Scientist: The target is a ribosomal L7Ae/L30e/S12e/Gadd45 family protein from Nitrososphaerota, possibly just one domain: MSKLLAKTLKDAVREKRLVTGARQVMNTAGDSSLVVLSDPNNVALSHKTSESAEKAKVPVMRYGGTSVALGKLCGLQFRVSALAIMGVDDSMVQSIIKENE

The starting binder is an antibody Fv, numbered sequentially along each chain: VH: QVQLQESGPGLVAPSQSLSITCTVSGFSLTDYAVNWVRQPPGKGLEWLGMILVDGTTNYNSALKSRLSISKDNSKSQVFLKMNSLHTDDTARYYCARGAMLKFRYWGQGTTLTVSS VL: DIVLTQSPASLSASVGETVTITCRASGNIDKLLAWYQQKQGKSPQLLVYYANILADGVPSRFSGSGSGTQYSLKINSLQPEDFGSYYCQHGDLTSTTFGGGTKLEIK

Structure prediction before any mutation:
Amino acid sequence: MSKLLAKTLKDAVREKRLVTGARQVMNTAGDSSLVVLSDPNNVALSHKTSESAEKAKVPVMRYGGTSVALGKLCGLQFRVSALAIMGVDDSMVQSIIKENE
Amino acid sequence: QVQLQESGPGLVAPSQSLSITCTVSGFSLTDYAVNWVRQPPGKGLEWLGMILVDGTTNYNSALKSRLSISKDNSKSQVFLKMNSLHTDDTARYYCARGAMLKFRYWGQGTTLTVSS
Amino acid sequence: DIVLTQSPASLSASVGETVTITCRASGNIDKLLAWYQQKQGKSPQLLVYYANILADGVPSRFSGSGSGTQYSLKINSLQPEDFGSYYCQHGDLTSTTFGGGTKLEIK
Repeated sequence: MSKLLAKTLKDAVREKRLVTGARQVMNTAGDSSLVVLSDPNNVALSHKTSESAEKAKVPVMRYGGTSVALGKLCGLQFRVSALAIMGVDDSMVQSIIKENE
Repeated sequence: QVQLQESGPGLVAPSQSLSITCTVSGFSLTDYAVNWVRQPPGKGLEWLGMILVDGTTNYNSALKSRLSISKDNSKSQVFLKMNSLHTDDTARYYCARGAMLKFRYWGQGTTLTVSS
Repeated sequence: DIVLTQSPASLSASVGETVTITCRASGNIDKLLAWYQQKQGKSPQLLVYYANILADGVPSRFSGSGSGTQYSLKINSLQPEDFGSYYCQHGDLTSTTFGGGTKLEIK
């Protein structure tokens, strides 16, 4: 379904440009290219992260699958409820968002 | 307008403690990490440590025993404390906004001289 | 701990020349490398991050490249404002280190 997102996430993991975990994403959201959320269960950290990203004009995208599915999309052995992708240009970010709509 | 400005004592005696304040404006310390970097006269840049959005601190391993970084989000201030000063701690001290590799905004720096 | 070795330590060049500065890491850093310019008496300014991404407002005559342990900053067609010192940086969420610097002087 989301071929651009999957490739971007796997490249980001390989190049150590992917930040995972709600607290680490909160620590880096303002400096990131794109924030992806799959699980709203940690509401306080998710709200703070989204606020920081919005102030910095960093897009926040809701992944429609589960945190297990997002983890698999990254090629990781664990679930991912929140991630930040670093170092992706604006045109690619917009293409990913459009693909995921 | 994003700005960072360092302020400190200028001159301190050896064995004393240093306290430098980074005052920020145009952004919130609840949104961005801040780093401390120093530069001895005529020499290169040396990272000292950082404080993350959530308050977690990380330090240069060679200096860790002497360093403390803290912040006050409501005052928009980040603090650097260094104990047991030596003359080779003489440097210009910078604060810089950013996480990982993206240190986009820097203060102008404040000079510390450690001398008797 | 990662150590960054920059070369050359200093470099003289004329306006209009193309120069390349290198940064070698003691171990694989997976493109977690940035470049900074520092003009005399001024604060450092970000040029490149993640090895090859230009920071906003940086002229296209600057480019970064590399992977693994070997990284380069290339400056095409040097301008008078490009003279100064250049630093590479490696870092993640836990630590940061800088290279020793390269001083670029007008010939």

Where does it sit?

Colleague: Every structure and outcome here comes from a model, and none from an experiment. The heavy-chain loops meet a helical surface carrying the target's Arg23, Asn27, Lys48 and Lys55. The light-chain loops mainly cover target residues Glu15 to Arg17, along with Met86 and Gly87.

Scientist: What happens with heavy-chain aspartate 54 to valine, together with heavy-chain methionine 100 to tryptophan?

Colleague: Predicted binding is much weaker. Asp54, in CDR-H2, forms a salt bridge with target Arg23 and hydrogen-bonds to Asn27, while Met100, in CDR-H3, rests on target Met86. Valine lacks the charge and tryptophan needs more room, but the variant cannot be placed reliably, and either could be responsible.

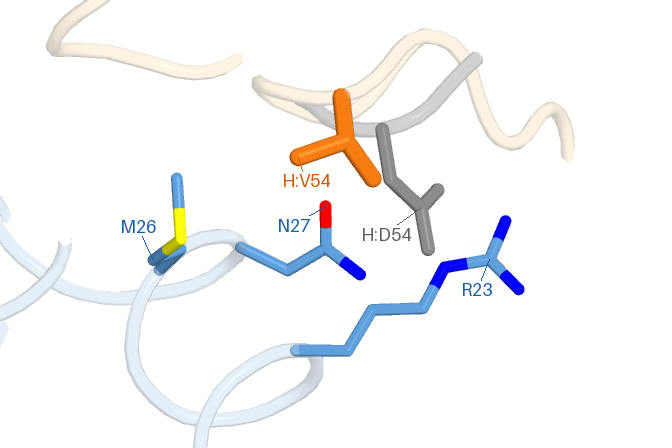
Heavy-chain aspartate 54 to valine near target Arg23, Met26 and Asn27, with the old side chain gray, the new one orange and target residues blue. In every panel, a dashed line is a polar contact in that particular model; the text counts only contacts that most of the models share.

Scientist: And light-chain leucine 32 to tyrosine, in CDR-L1?

Colleague: The modelled interface deteriorates sharply. Leu32 lies against target Lys16, whose long carbon chain can suit a hydrophobic neighbor. With tyrosine, no dependable binding geometry emerges, perhaps because the ring does not fit.

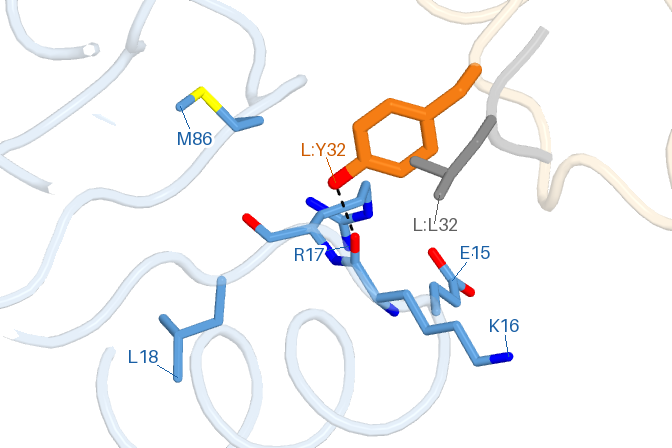
Light-chain leucine 32 to tyrosine, with target Glu15 through Leu18 and Met86.

Scientist: How does heavy-chain aspartate 54 to lysine fare?

Colleague: Computed binding goes far down. The model finds no convincing arrangement, so the new contacts are unknown. A positive charge replacing the partner of target Arg23 would plausibly turn attraction into repulsion.

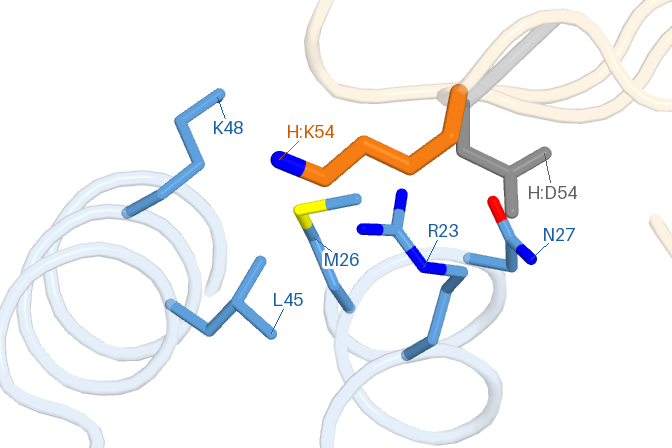
Heavy-chain aspartate 54 to lysine, overlaid on the earlier design's pose, near target Arg23, Met26 and Asn27.

Scientist: What about heavy-chain valine 53 to proline with heavy-chain arginine 104 to proline?

Colleague: This variant greatly outperforms the start in silico and becomes the incumbent. Val53 touches target Met26 and Asn27, with a backbone hydrogen bond to the latter; Pro53 keeps only the packing on Asn27. Position 104, in CDR-H3, makes no lasting target contact either way. The contacts don't explain the gain. Proline restricts the backbone and may preshape either loop.

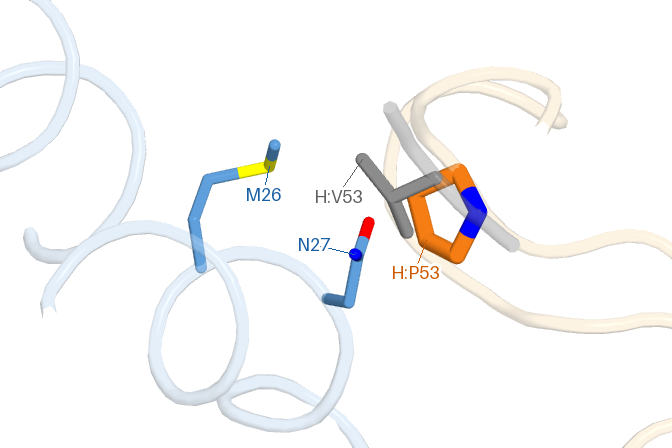
Heavy-chain valine 53 to proline beside target Met26 and Asn27.

Scientist: With those prolines in place, what of heavy-chain tyrosine 32 to tryptophan plus light-chain leucine 32 to arginine?

Colleague: The predicted effect is negative. In CDR-H1, Tyr32 covers target Gly30 and Asp31, whereas tryptophan covers Gly30 and Ala56. Neighboring heavy-chain Asp31 loses its bonds to target Lys48 and Ser52. Light-chain Arg32 still touches target Lys16 but brings like charges together. Either replacement could carry the cost.

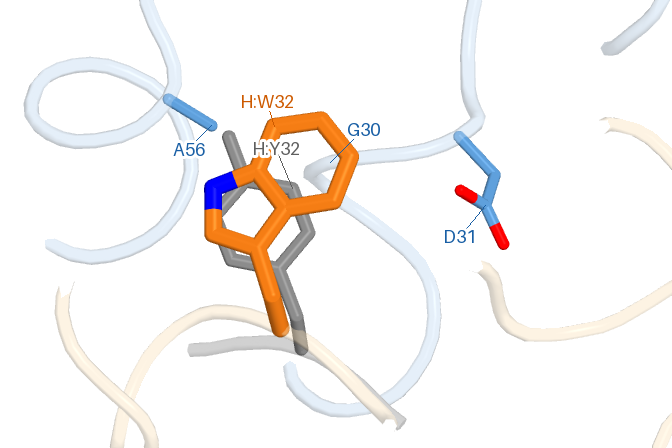
Heavy-chain tyrosine 32 to tryptophan, with target Gly30, Asp31 and Ala56.

Scientist: Suppose we change light-chain tyrosine 50 to glycine, in CDR-L2.

Colleague: That variant badly underperforms the incumbent in silico. The tyrosine spreads across target Arg17, Met86 and Gly87, and glycine has no side chain to cover them. Heavy-chain bonds to target Lys48 also disappear, suggesting that the ring helps position the whole Fv.

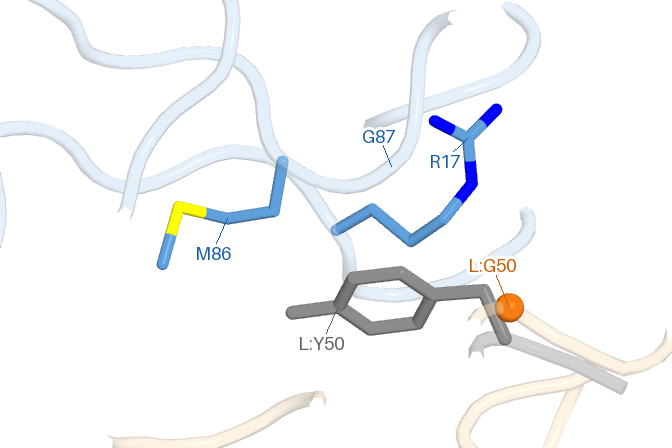
Light-chain tyrosine 50 to glycine, with target Arg17, Met86 and Gly87.

Scientist: And heavy-chain alanine 33 to leucine, paired with heavy-chain proline 53 to aspartate?

Colleague: Predicted binding is far weaker. In the incumbent, Ala33 just grazes target Asp31 and Pro53 meets target Asn27. The variant's placement is too uncertain to read contacts from. Crowding by leucine or a looser CDR-H2 could each contribute.

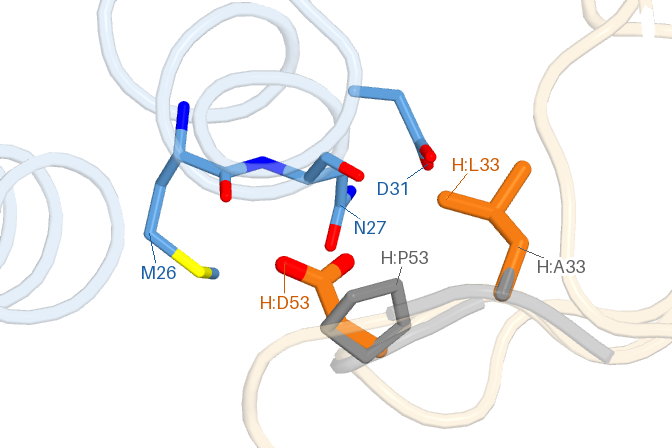
Heavy-chain proline 53 to aspartate and alanine 33 to leucine, overlaid on the earlier design's pose, with target Met26, Asn27 and Asp31.

Scientist: What does light-chain lysine 31 to histidine do?

Colleague: Computed binding is essentially unchanged, so the incumbent stays. The salt bridge to target Glu15 gives way to simple packing against that residue. Apparently this charge pair is dispensable, as exposed salt bridges often are.

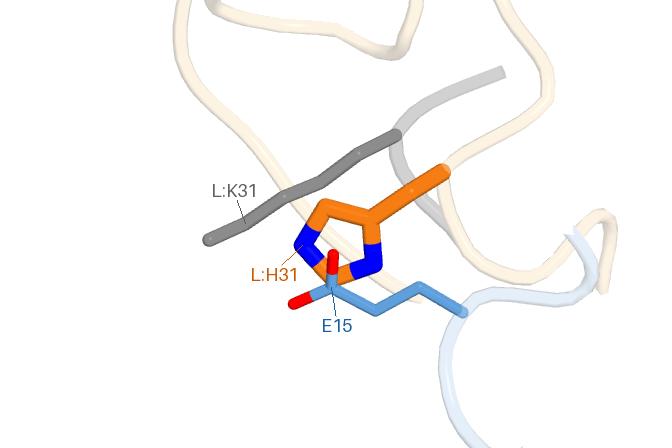
Light-chain lysine 31 to histidine beside target Glu15.

Scientist: Consider heavy-chain aspartate 54 to glutamine with heavy-chain threonine 56 to serine.

Colleague: The predicted effect is strongly negative. Glutamine only brushes target Met26 and Asn27, giving up the Arg23 salt bridge and the hydrogen bonds to Asn27. Ser56 skims Asn27, where threonine had no consistent contact. Its share is unresolved, but the results at 54 suggest that a short, acidic side chain matters there.

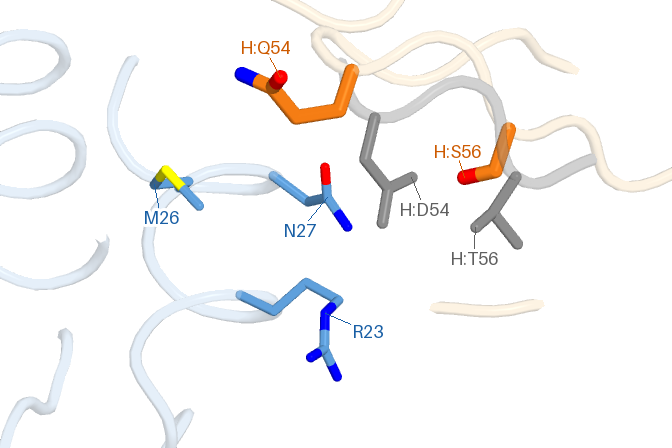
Heavy-chain aspartate 54 to glutamine and threonine 56 to serine, with target Arg23, Met26 and Asn27.

Scientist: How about heavy-chain methionine 100 to tyrosine and light-chain leucine 32 to isoleucine?

Colleague: The modelled interface deteriorates greatly. Tyr100 keeps the contact with target Met86 and adds a hydrogen bond to the backbone of target Lys16, which Ile32 still touches. However, heavy-chain Asp31 loses its salt bridges to target Lys48 and Lys55. One replacement or both may shift the binder's seating.

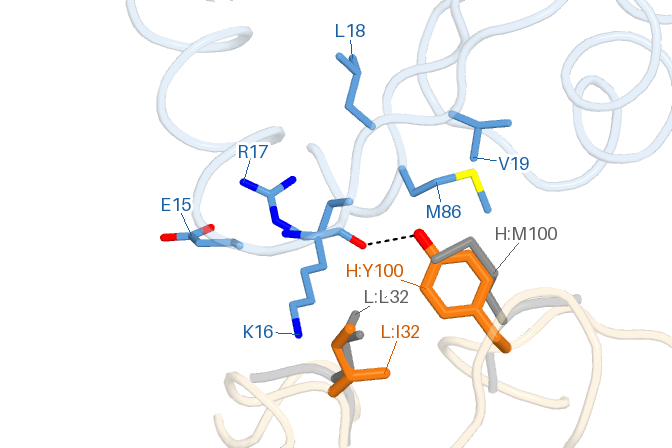
Heavy-chain methionine 100 to tyrosine and light-chain leucine 32 to isoleucine, with target Glu15 through Val19 and Met86.

Scientist: What follows from heavy-chain proline 53 to asparagine?

Colleague: Computed binding goes down. Asparagine retains the packing on target Asn27 and adds a hydrogen bond to the Met26 backbone, but light-chain contacts with target Glu15 and Val19 fall away. Proline's stiffness may be worth more here than an extra polar bond.

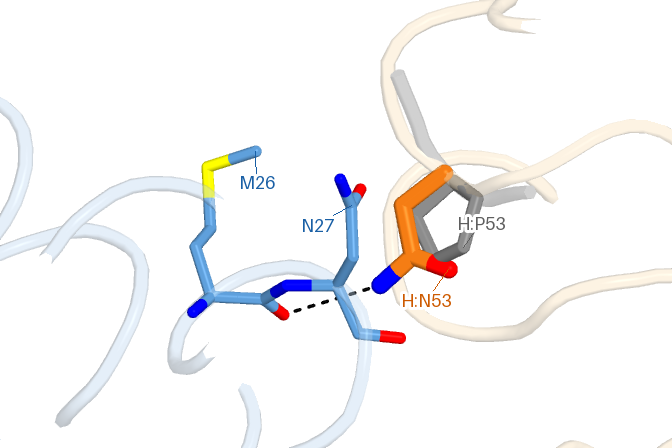
Heavy-chain proline 53 to asparagine beside target Met26 and Asn27.

Scientist: And heavy-chain aspartate 31 to isoleucine with heavy-chain alanine 99 to valine?

Colleague: The predicted effect is about neutral, and neither is kept. Isoleucine trades the salt bridges to target Lys48 and Lys55, and the hydrogen bond to Ser52, for packing on Lys55. Val99 touches target Asp31, as alanine does. Nonpolar contact may compensate, or those bonds may contribute little, which cautions against blaming earlier setbacks on their loss.

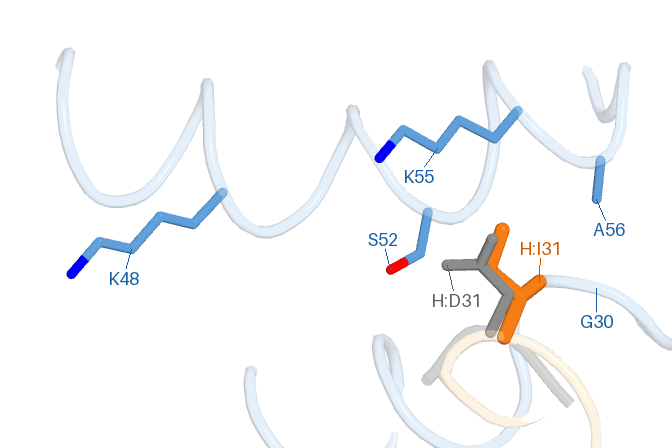
Heavy-chain aspartate 31 to isoleucine, with target Lys48, Ser52 and Lys55.

Scientist: What about light-chain leucine 93 to threonine, in CDR-L3?

Colleague: It underperforms in silico. The incumbent's leucine leans on target Val19, while threonine hydrogen-bonds to target Gln24 instead. The polar bond, which competes with water, probably fails to repay the lost hydrophobic contact.

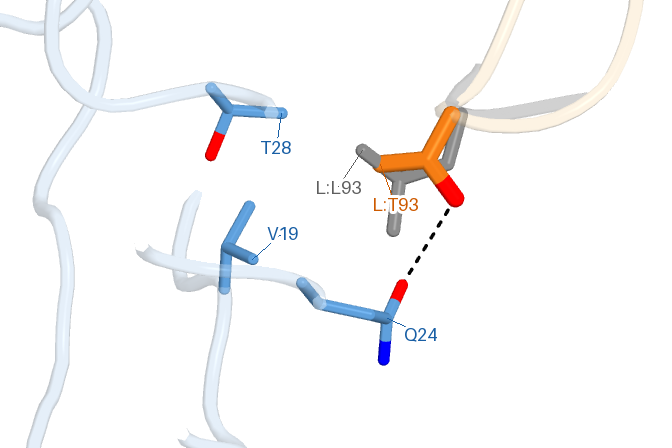
Light-chain leucine 93 to threonine, with target Val19, Gln24 and Thr28.

Scientist: Take light-chain leucine 32 to valine with light-chain leucine 93 to isoleucine.

Colleague: Predicted binding is much weaker. Ile93 preserves the contact with target Val19, but the shorter Val32 leaves target Lys16 and scarcely reaches Glu15. Heavy-chain Met100 also comes off target Met86. Position 32 is the likelier cause, though this pair cannot establish that.

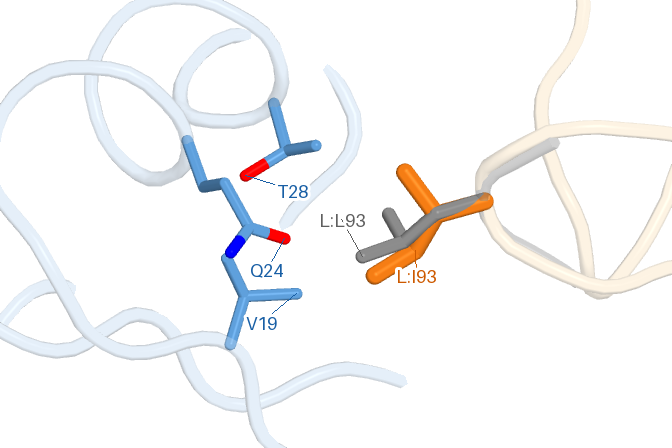
Light-chain leucine 93 to isoleucine, with target Val19, Gln24 and Thr28.

Scientist: And heavy-chain leucine 52 to isoleucine, alongside light-chain leucine 32 to glycine?

Colleague: Computed binding drops steeply. Ile52 sits against target Asn27 as leucine does, whereas Gly32 gives up target Lys16. Heavy-chain bonds to target Lys48 vanish too. Losing the light-chain leucine is a plausible explanation, although isoleucine's branching could also matter.

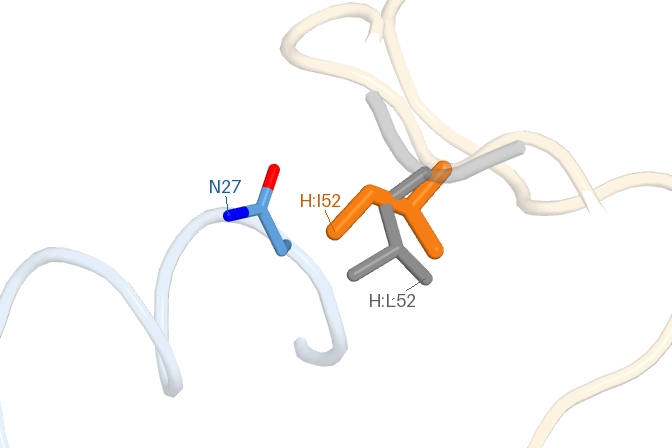
Heavy-chain leucine 52 to isoleucine beside target Asn27.

Scientist: How does heavy-chain leucine 52 to phenylalanine compare?

Colleague: The modelled interface improves, making this variant the incumbent. Both side chains lie on target Asn27, and heavy-chain Ala99 actually loses its packing on target Asp31. No new partner explains the gain, but a flat ring may cover the asparagine's amide better.

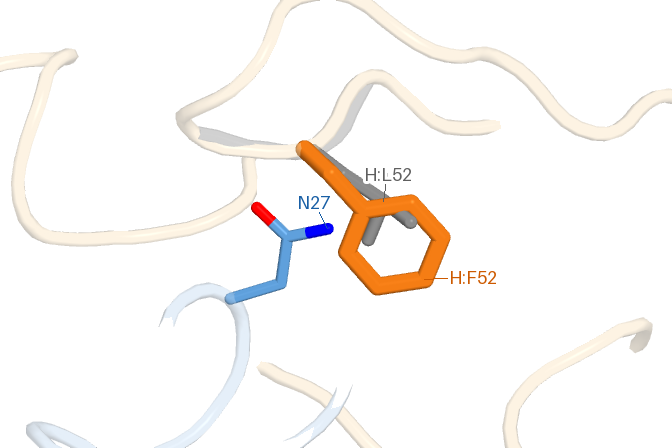
Heavy-chain leucine 52 to phenylalanine beside target Asn27.

Scientist: On that background, what of heavy-chain methionine 100 to tyrosine with light-chain aspartate 30 to glycine?

Colleague: Predicted binding is stronger, and both replacements are kept. Tyr100 extends methionine's contact with target Met86 to Arg17 and Val19, and hydrogen-bonds to the Lys16 backbone. Gly30 surrenders the salt bridge to target Lys16, while light-chain Lys31 exchanges its salt bridge with target Glu15 for packing and a backbone hydrogen bond. Tyr100 also appeared in a much poorer variant, so its surroundings seem to matter, and neither replacement earns sole credit.

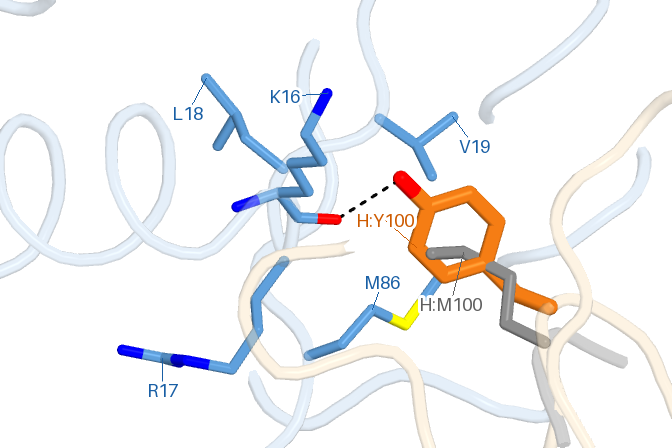
Heavy-chain methionine 100 to tyrosine, with target Lys16 through Val19 and Met86.

Scientist: Which design comes out best overall?

Colleague: That one, with heavy-chain Phe52, Pro53, Tyr100 and Pro104, plus light-chain Gly30. Its interface is confidently modelled and its predicted binding is far stronger than the start's: VH: QVQLQESGPGLVAPSQSLSITCTVSGFSLTDYAVNWVRQPPGKGLEWLGMIFPDGTTNYNSALKSRLSISKDNSKSQVFLKMNSLHTDDTARYYCARGAYLKFPYWGQGTTLTVSS VL: DIVLTQSPASLSASVGETVTITCRASGNIGKLLAWYQQKQGKSPQLLVYYANILADGVPSRFSGSGSGTQYSLKINSLQPEDFGSYYCQHGDLTSTTFGGGTKLEIK

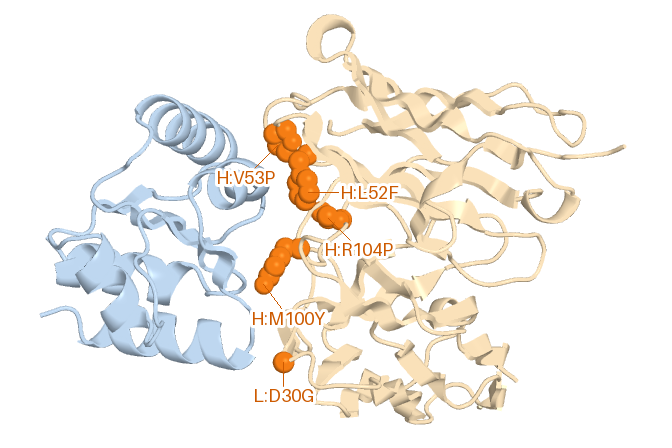
The whole final complex, with the target pale blue, the binder pale orange and side chains that differ from the start as orange spheres.

Scientist: So what does this target want from a binder?

Colleague: Around target Arg23 and Asn27, the predictions favor an aromatic ring at heavy-chain 52, proline at 53 and a short acid at 54. Across target Lys16, Arg17 and Met86, they favor leucine at light-chain 32 and tyrosine at light-chain 50, with heavy-chain Tyr100 supported only alongside light-chain Gly30 and Leu32. Light-chain 93 prefers leucine to threonine. Heavy-chain Pro104 comes with the best designs, but its own contribution is unknown.

The charges at light-chain 30 and 31 and heavy-chain 31 look negotiable. The predictions argue against neutralizing or reversing the charge at heavy-chain 54, stripping the ring from light-chain 50, reshaping light-chain 32, or giving up loop rigidity or hydrophobic packing merely to add a hydrogen bond.